# Redesigning a minibinder for an Edaphobacter acidisoli hydrolase

The target is a hydrolase from Edaphobacter acidisoli.

Target sequence: MTRPIDLRRTAHLCIDLQNGFVEKGAPVEVPAARDIIPTVNAISTAIRKSEAINIFVQFTLGSPDVQSWSNWFARMPESQRPQQERFLERGSHYHQLWPDLAVMPADLKVEKSRFSAFIPGASDLNELLKRRGLNTLIITGTLTNVCCESTARDAMQMNYRVIFIEDATAARTPAEHNAAIANMRSTFGEVLTAKHLIANLHAS

Starting binder sequence: GRRSPAEEMRRRAERNMSPELRQAFMEYMEVMFGDLDTPEARQEFEFLMRRFEERGNDEEYFLEYFARFREDFS

Computed backbone of the complex, before any changes:
Amino acid sequence: MTRPIDLRRTAHLCIDLQNGFVEKGAPVEVPAARDIIPTVNAISTAIRKSEAINIFVQFTLGSPDVQSWSNWFARMPESQRPQQERFLERGSHYHQLWPDLAVMPADLKVEKSRFSAFIPGASDLNELLKRRGLNTLIITGTLTNVCCESTARDAMQMNYRVIFIEDATAARTPAEHNAAIANMRSTFGEVLTAKHLIANLHAS
Amino acid sequence: GRRSPAEEMRRRAERNMSPELRQAFMEYMEVMFGDLDTPEARQEFEFLMRRFEERGNDEEYFLEYFARFREDFS
């Protein structure tokens, strides 16, 4: 990476590290998600020491989304739909952020109701970013190839600088993870390890 | 005598953790913060101590947690 990070204009987006994706046996368990928690915490801790901010994003689905996103739910077998419609409701166990994820009082939280946090009507994220003058996004969380990649690709096209952290994102399989990283590296952003990111935060 | 924040953190870890875990934990804190006399270092220390207690003093989990850090940042 050859361009310094302007920390005063930077947010770390920690995407969907919720019980529903991290917990063993959860409805959309990503086994590798438990493995990245210490690495994500190292990033958020370093961000908190800097002028940049942490924004923890929670995937949140409710009754309105069953109707407005009916094509997604229609892909599911009928036996699975009741669980899939409800497990990420605000206040549910699976909606809560993973207990070992380090979230501090100064950190911000944002909800989204689609894979990308930039889909119109799905989140207040872009309004928050613009109001605070933020133009650079560091991406961690789950799933590498779904919410992380969708959000990152939209952000890049909206002219955000995107820094995607390959060892602080997780997908259901190594193949899916590696494919998403290849896409990000080729076109949509800068791909760093957590180590390289943190070294650049200290230099800034 | 007065103790520095770093000395106080070490004493709390010593009272609650094996020597191996205490050393790994304090190494993590010093690498991440350098200066442990900051609100950010205090917040991180308190978070990790609480998680340790809430996990039933699970030393194996936290040794692995800090080992992952050493691999990522050494």

All structures and binding outcomes here are computed, not measured.

Step 1. How does replacing the binder's Phe73 with Leu alter its interaction with the target? Result: The predicted interaction weakens, so the starting design remains the parent sequence, the one each step builds on. Phe73, in helix 4, rests against the target's Ala42, Ala194, Lys195 and Ile198. With Leu, the binder cannot be placed reliably on the target. Leu is also hydrophobic, but it may be too small to cover this largely nonpolar patch.

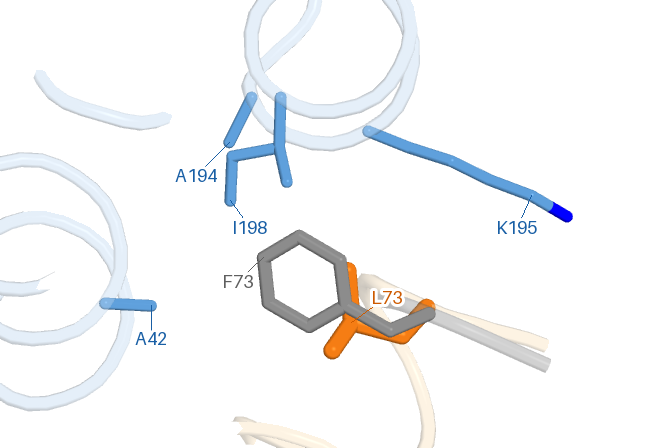
Phe73 to Leu, with the old side chain in gray, the new one in orange, and the target's Ala42, Ala194, Lys195 and Ile198 in blue. The close-ups each come from a single predicted structure, whose polar contacts are dashed; the text counts only contacts that most of the models share.

Step 2. With Phe33 to Leu and Arg55 to Ser, does the binder hold the target more tightly or more loosely than the parent sequence? Result: More loosely, by prediction, and the pair is dropped. Phe33 in helix 2 lies against the target's Thr45 and Lys49, while Arg55 in helix 3 forms a salt bridge with the target's Asp100. The variant has no dependable modelled position. Losing the ring, the charge or both could be responsible.

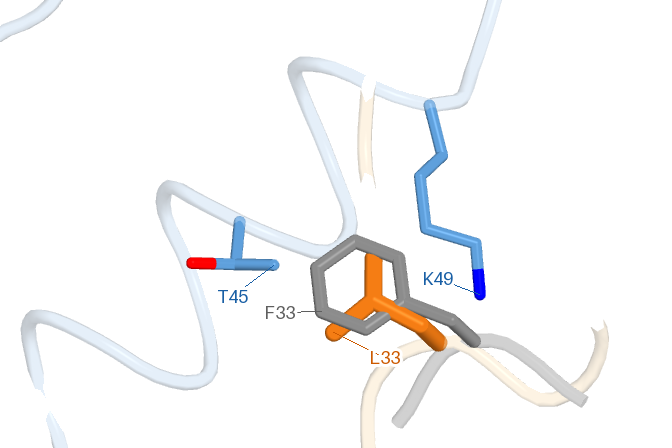
Phe33 to Leu beside the target's Thr45 and Lys49, with the variant overlaid on the earlier pose.

Step 3. Were the binder to carry Phe73 to Asp, how would it fare? Result: Likely worse than the parent sequence, which stays. No convincing bound arrangement emerges. Asp removes the ring from the patch around the target's Ala194 and Ile198 and offers a charge that is probably costly to bury, even with the target's Lys195 nearby.

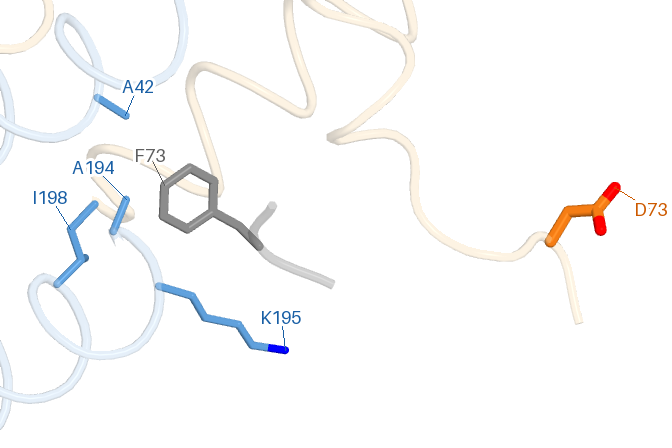
Phe73 to Asp, overlaid on the earlier pose, with the target's Ala42, Ala194, Lys195 and Ile198.

Step 4. What does Arg55 to Lys in the binder do to predicted affinity? Result: Predicted affinity falls, and Arg stays. Lys keeps the positive charge, yet the binder's placement becomes uncertain. Charge alone seems insufficient: the salt bridge to the target's Asp100 may depend on Arg's longer reach and its flat, hydrogen-bonding guanidinium group.

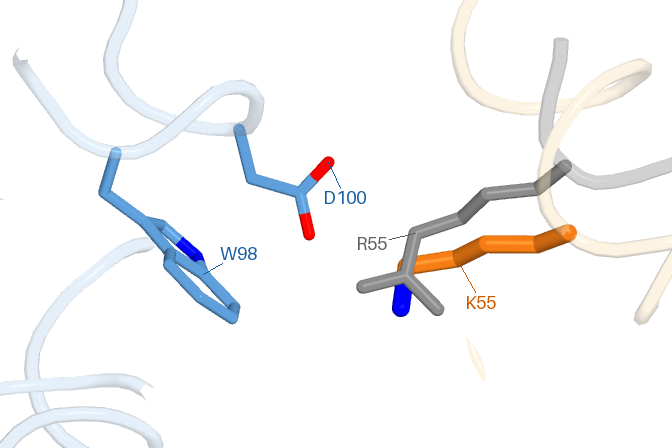
Arg55 to Lys near the target's Trp98 and Asp100.

Step 5. How do the binder replacements Glu40 to Gln and Ser74 to Gln affect the interaction? Result: The modelled interaction strengthens, and both enter the parent sequence. Position 40, in helix 3, has no lasting contact with the target before or after. At the binder's tail, Ser74 makes a backbone hydrogen bond to the target's Lys195, which Gln74 only grazes. These contacts do not explain the gain, and neither replacement can be credited alone.

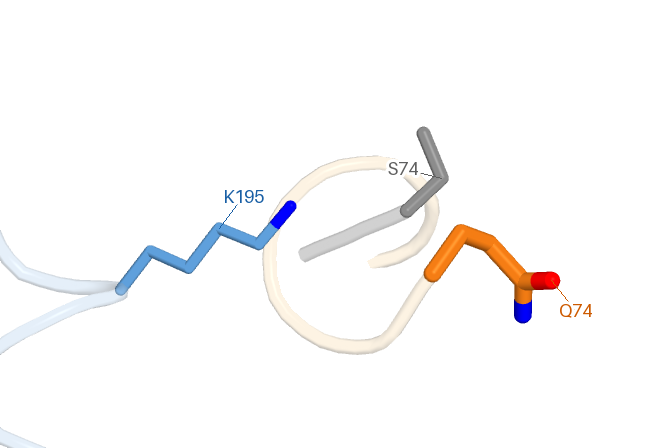
Ser74 to Gln beside the target's Lys195.

Step 6. Is binding tighter or looser when the binder takes Arg55 to Trp and Phe69 to Leu? Result: Looser, according to the prediction, so neither is kept. In the parent sequence, Arg55 pairs with the target's Asp100, and Phe69 in helix 4 sits against the target's Pro38 and Ala42. The variant cannot be positioned with confidence. Trp cannot form the salt bridge and Leu offers less surface than Phe, so either may contribute.

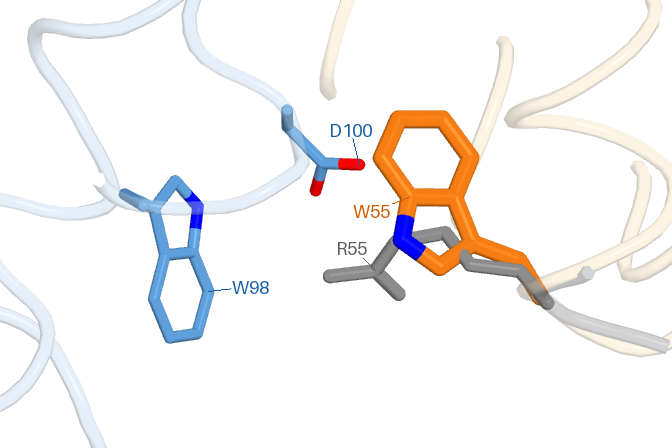
Arg55 to Trp, overlaid on the earlier pose, near the target's Trp98 and Asp100.

Step 7. How would a binder with Thr38 to Ser and Tyr65 to Phe compare with the parent sequence? Result: It is expected to do worse and is set aside. Binder position 38 lies in a loop and makes no sustained target contact either way. Tyr65, in helix 4, leans on the target's Pro38 and hydrogen-bonds to its Asn41. Phe65 touches the target's Ile37 and Pro38 but loses that bond, and the binder's Arg51 stops packing against the target's Asp100. The missing hydroxyl is a plausible cause, though it is not tested alone.

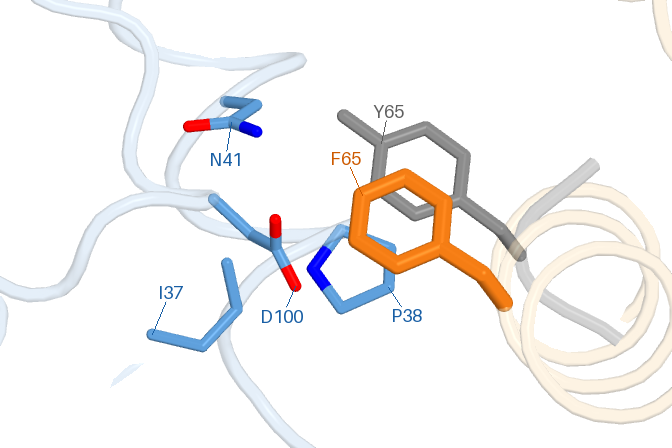
Tyr65 to Phe with the target's Ile37, Pro38, Asn41 and Asp100.

Step 8. How does predicted affinity respond to Phe73 to Tyr in the binder? Result: Predicted affinity holds about steady, and Phe stays. In the current parent sequence, Phe73 contacts the target's Ile198; Tyr keeps that contact and also reaches the target's His202. Elsewhere, binder Asp72 settles against target Thr39, while binder Glu44 loses its hydrogen bond to target Thr45. Set beside Leu and Asp, Tyr suggests that an aromatic ring is what matters here.

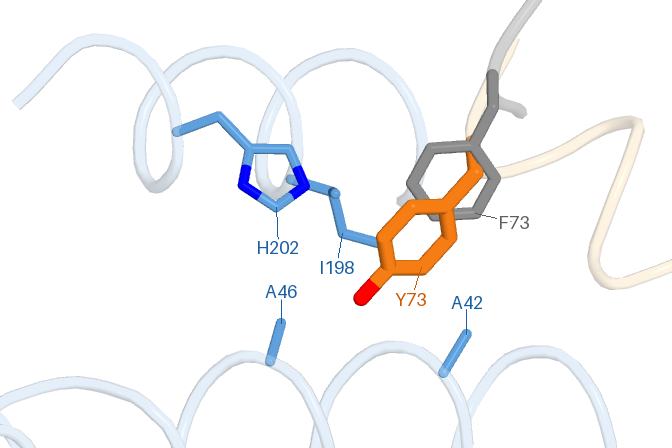
Phe73 to Tyr with the target's Ala42, Ala46, Ile198 and His202.

Step 9. What effect does Asp72 to Ala in the binder have on the interaction? Result: The computed interaction is greatly enhanced, and Ala72 joins the parent sequence. Asp72, in helix 4, only brushes the target's Lys195, and Ala lightly touches the target's Thr39, Asp167 and Lys195. The binder's Arg68 also loses a hydrogen bond to the backbone of target Asp35, so added contact hardly accounts for the gain. In the starting design, however, Asp72 sits close to the target's Asp167, so removing its negative charge may relieve repulsion.

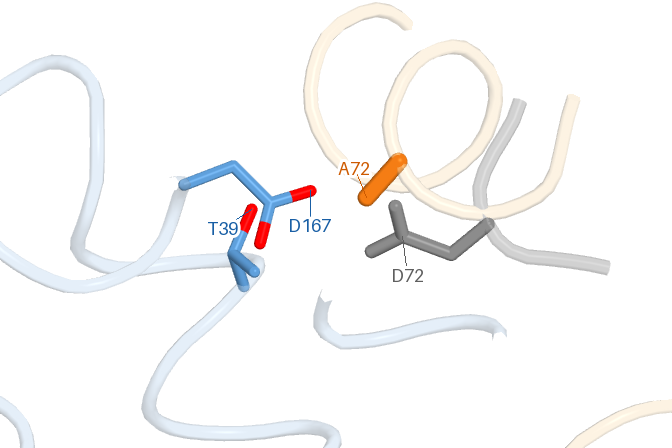
Asp72 to Ala near the target's Thr39 and Asp167, with the old binder overlaid on the new pose.

Step 10. Does Glu44 to Phe tighten or loosen the binder's grip? Result: The predicted grip is much tighter, and Phe44 is carried forward. Glu44, in helix 3, hydrogen-bonds to the target's Thr45, whereas Phe lies against the target's Asn41 and Ala102. Burying a ring probably repays more than a hydrogen bond for which water competes. The gain comes even though binder Glu64 now approaches the like-charged target Asp35.

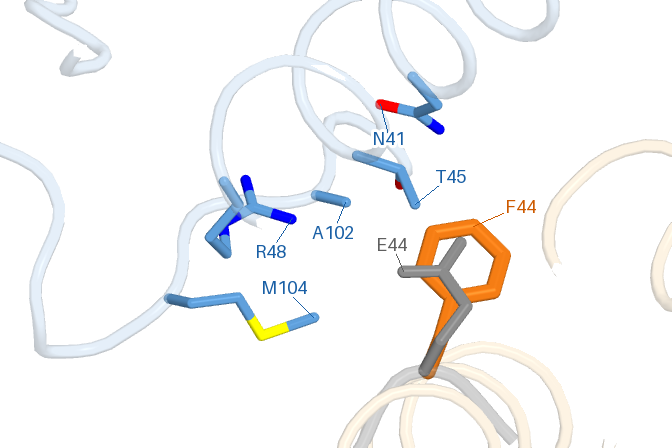
Glu44 to Phe among the target's Asn41, Thr45, Arg48, Ala102 and Met104.

Step 11. If the binder carried Pro5 to Gln, how would it do? Result: Likely on par with the parent sequence, which is retained. Neither residue makes a stable target contact from this spot in helix 1, which fits the neutral outcome.

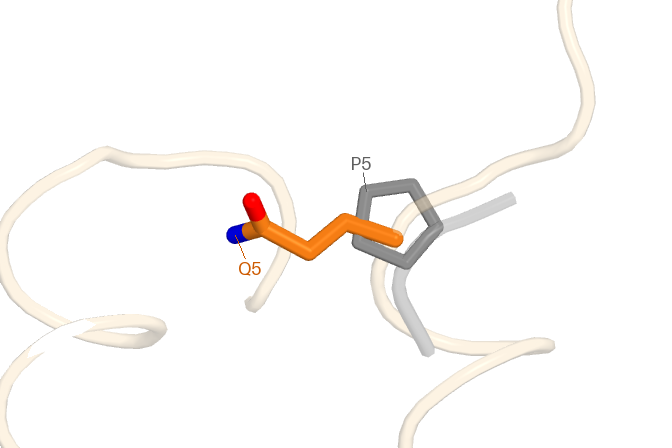
Pro5 to Gln, with no target residue near enough to draw.

Step 12. What happens to predicted affinity with Phe47 to His in the binder? Result: Predicted affinity drops, and Phe stays. From helix 3, Phe47 spreads across the target's Asp100, Leu101, Ala102 and Met104. His meets only the target's Pro99, and the binder shifts. Its Met32 loses contact with target Ala42 and Lys49, and its Phe33 trades target Thr45 for Met104. New contacts, from binder Tyr28 to target Asn41 and binder Phe44 to target Asp100, apparently do not compensate. The smaller, more polar ring seems a poorer anchor on this target loop.

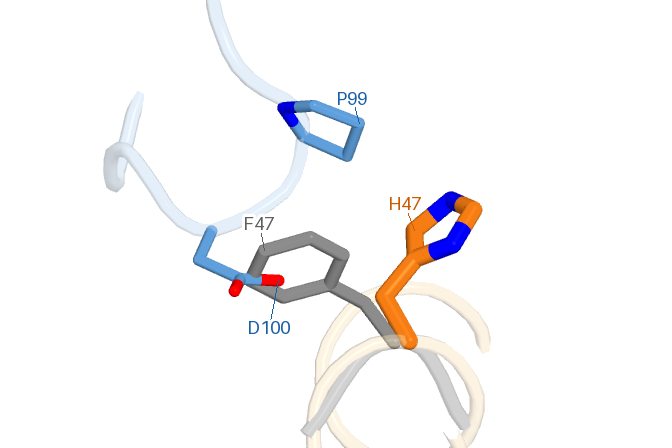
Phe47 to His near the target's Pro99 and Asp100, with the old binder overlaid on the new pose.

Step 13. How does Asn16 to Val in the binder influence the interaction? Result: The predicted interaction is essentially unaltered, and Asn stays. This helix 1 position has no persistent contact with the target as either residue, so the added hydrophobicity presumably has nothing there to engage.

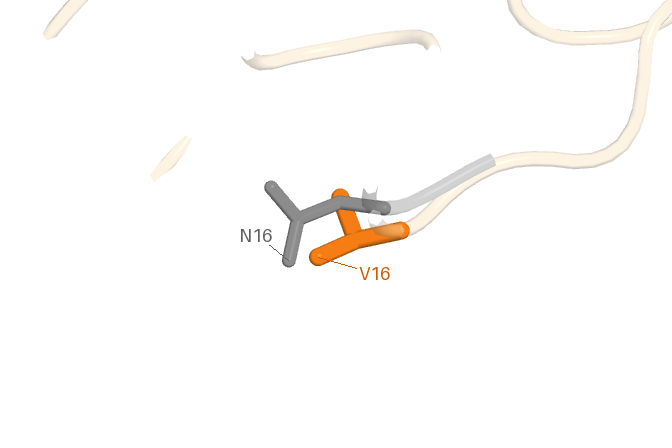
Asn16 to Val, with no target residue within drawing range.

Step 14. Do Tyr28 to Ser and Met32 to Asp make the binder hold on more tightly or more loosely? Result: Neither; it is predicted to bind about as well, and the parent sequence stands. Both positions lie in helix 2. Ser loses Tyr28's hydrogen bond to the backbone of target Pro38. Asp gives up Met32's packing against the target's Ala42 and Thr45, but hydrogen-bonds to that Thr45 and adds a salt bridge to target Lys49 while keeping the backbone bond to it. Other contacts rearrange, including the loss of a salt bridge between binder Arg68 and target Asp35. Gains and losses may simply cancel.

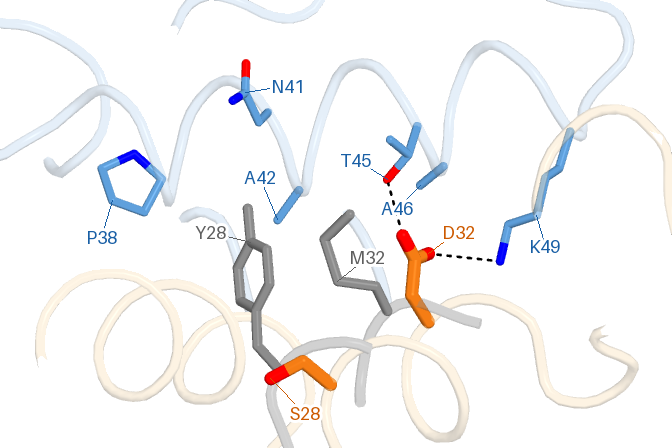
Met32 to Asp and Tyr28 to Ser, with target residues including Pro38, Ala42, Thr45 and Lys49.

Step 15. Were the binder to carry Phe47 to His and Ala72 to Leu, how would it fare? Result: Likely far worse than the parent sequence, so both are discarded. His47 exchanges Phe's contacts for the target's Trp98, Pro99 and Asp100, with a hydrogen bond to the last. Where Ala72 rests on the target's Thr39, Leu also reaches its Ala42, Ala194, Lys195 and Ile198. The binder shifts and loses the same helix 2 contacts as in step 12. The loss exceeds that of His alone, suggesting that Leu adds a cost in this pairing, perhaps by competing for the patch that binder Phe73 covers.

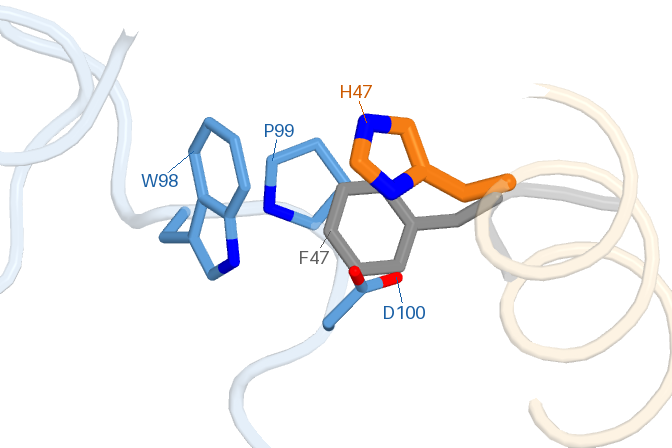
Phe47 to His by the target's Trp98, Pro99 and Asp100, with the old binder overlaid on the new pose.

The best design overall carries Glu40 to Gln, Glu44 to Phe, Asp72 to Ala and Ser74 to Gln. It is predicted to bind far better than the start, with a confidently modelled interface.

Final binder sequence: GRRSPAEEMRRRAERNMSPELRQAFMEYMEVMFGDLDTPQARQFFEFLMRRFEERGNDEEYFLEYFARFREAFQ

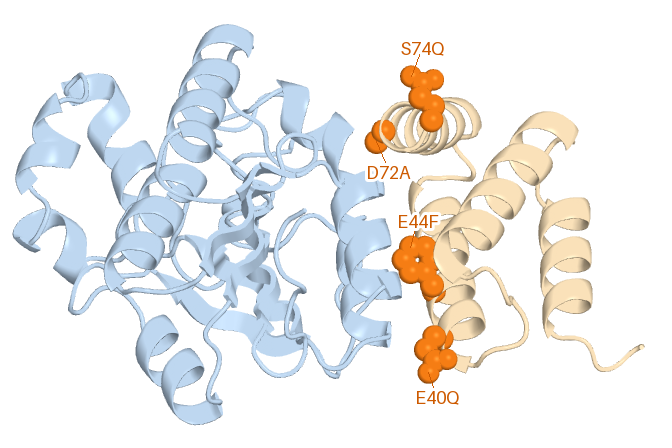
The final complex, with the target in pale blue, the binder in pale orange and the side chains that differ from the start as orange spheres.

For this target, the predictions favor aromatic anchors on the binder: Phe44 against the target's Asn41 and Ala102, Phe47 on its loop from Asp100 to Met104, and Phe or Tyr at position 73 against its Ile198. The binder's Phe33, Tyr65 and Phe69 also look worth keeping, although each is changed only as part of a pair. The target's Asp100 is met by the binder's Arg51, Arg55 and Tyr61, with Arg preferred even to Lys at 55.

At binder position 72, near the target's Asp167, the predictions favor small, uncharged Ala. They disfavor Asp there, His at 47 (especially alongside Leu72), and Leu or Asp at 73. Binder positions 28 and 32 tolerate the polar pair tried, while the helix 1 replacements, which lie outside the interface, offer no predicted gain.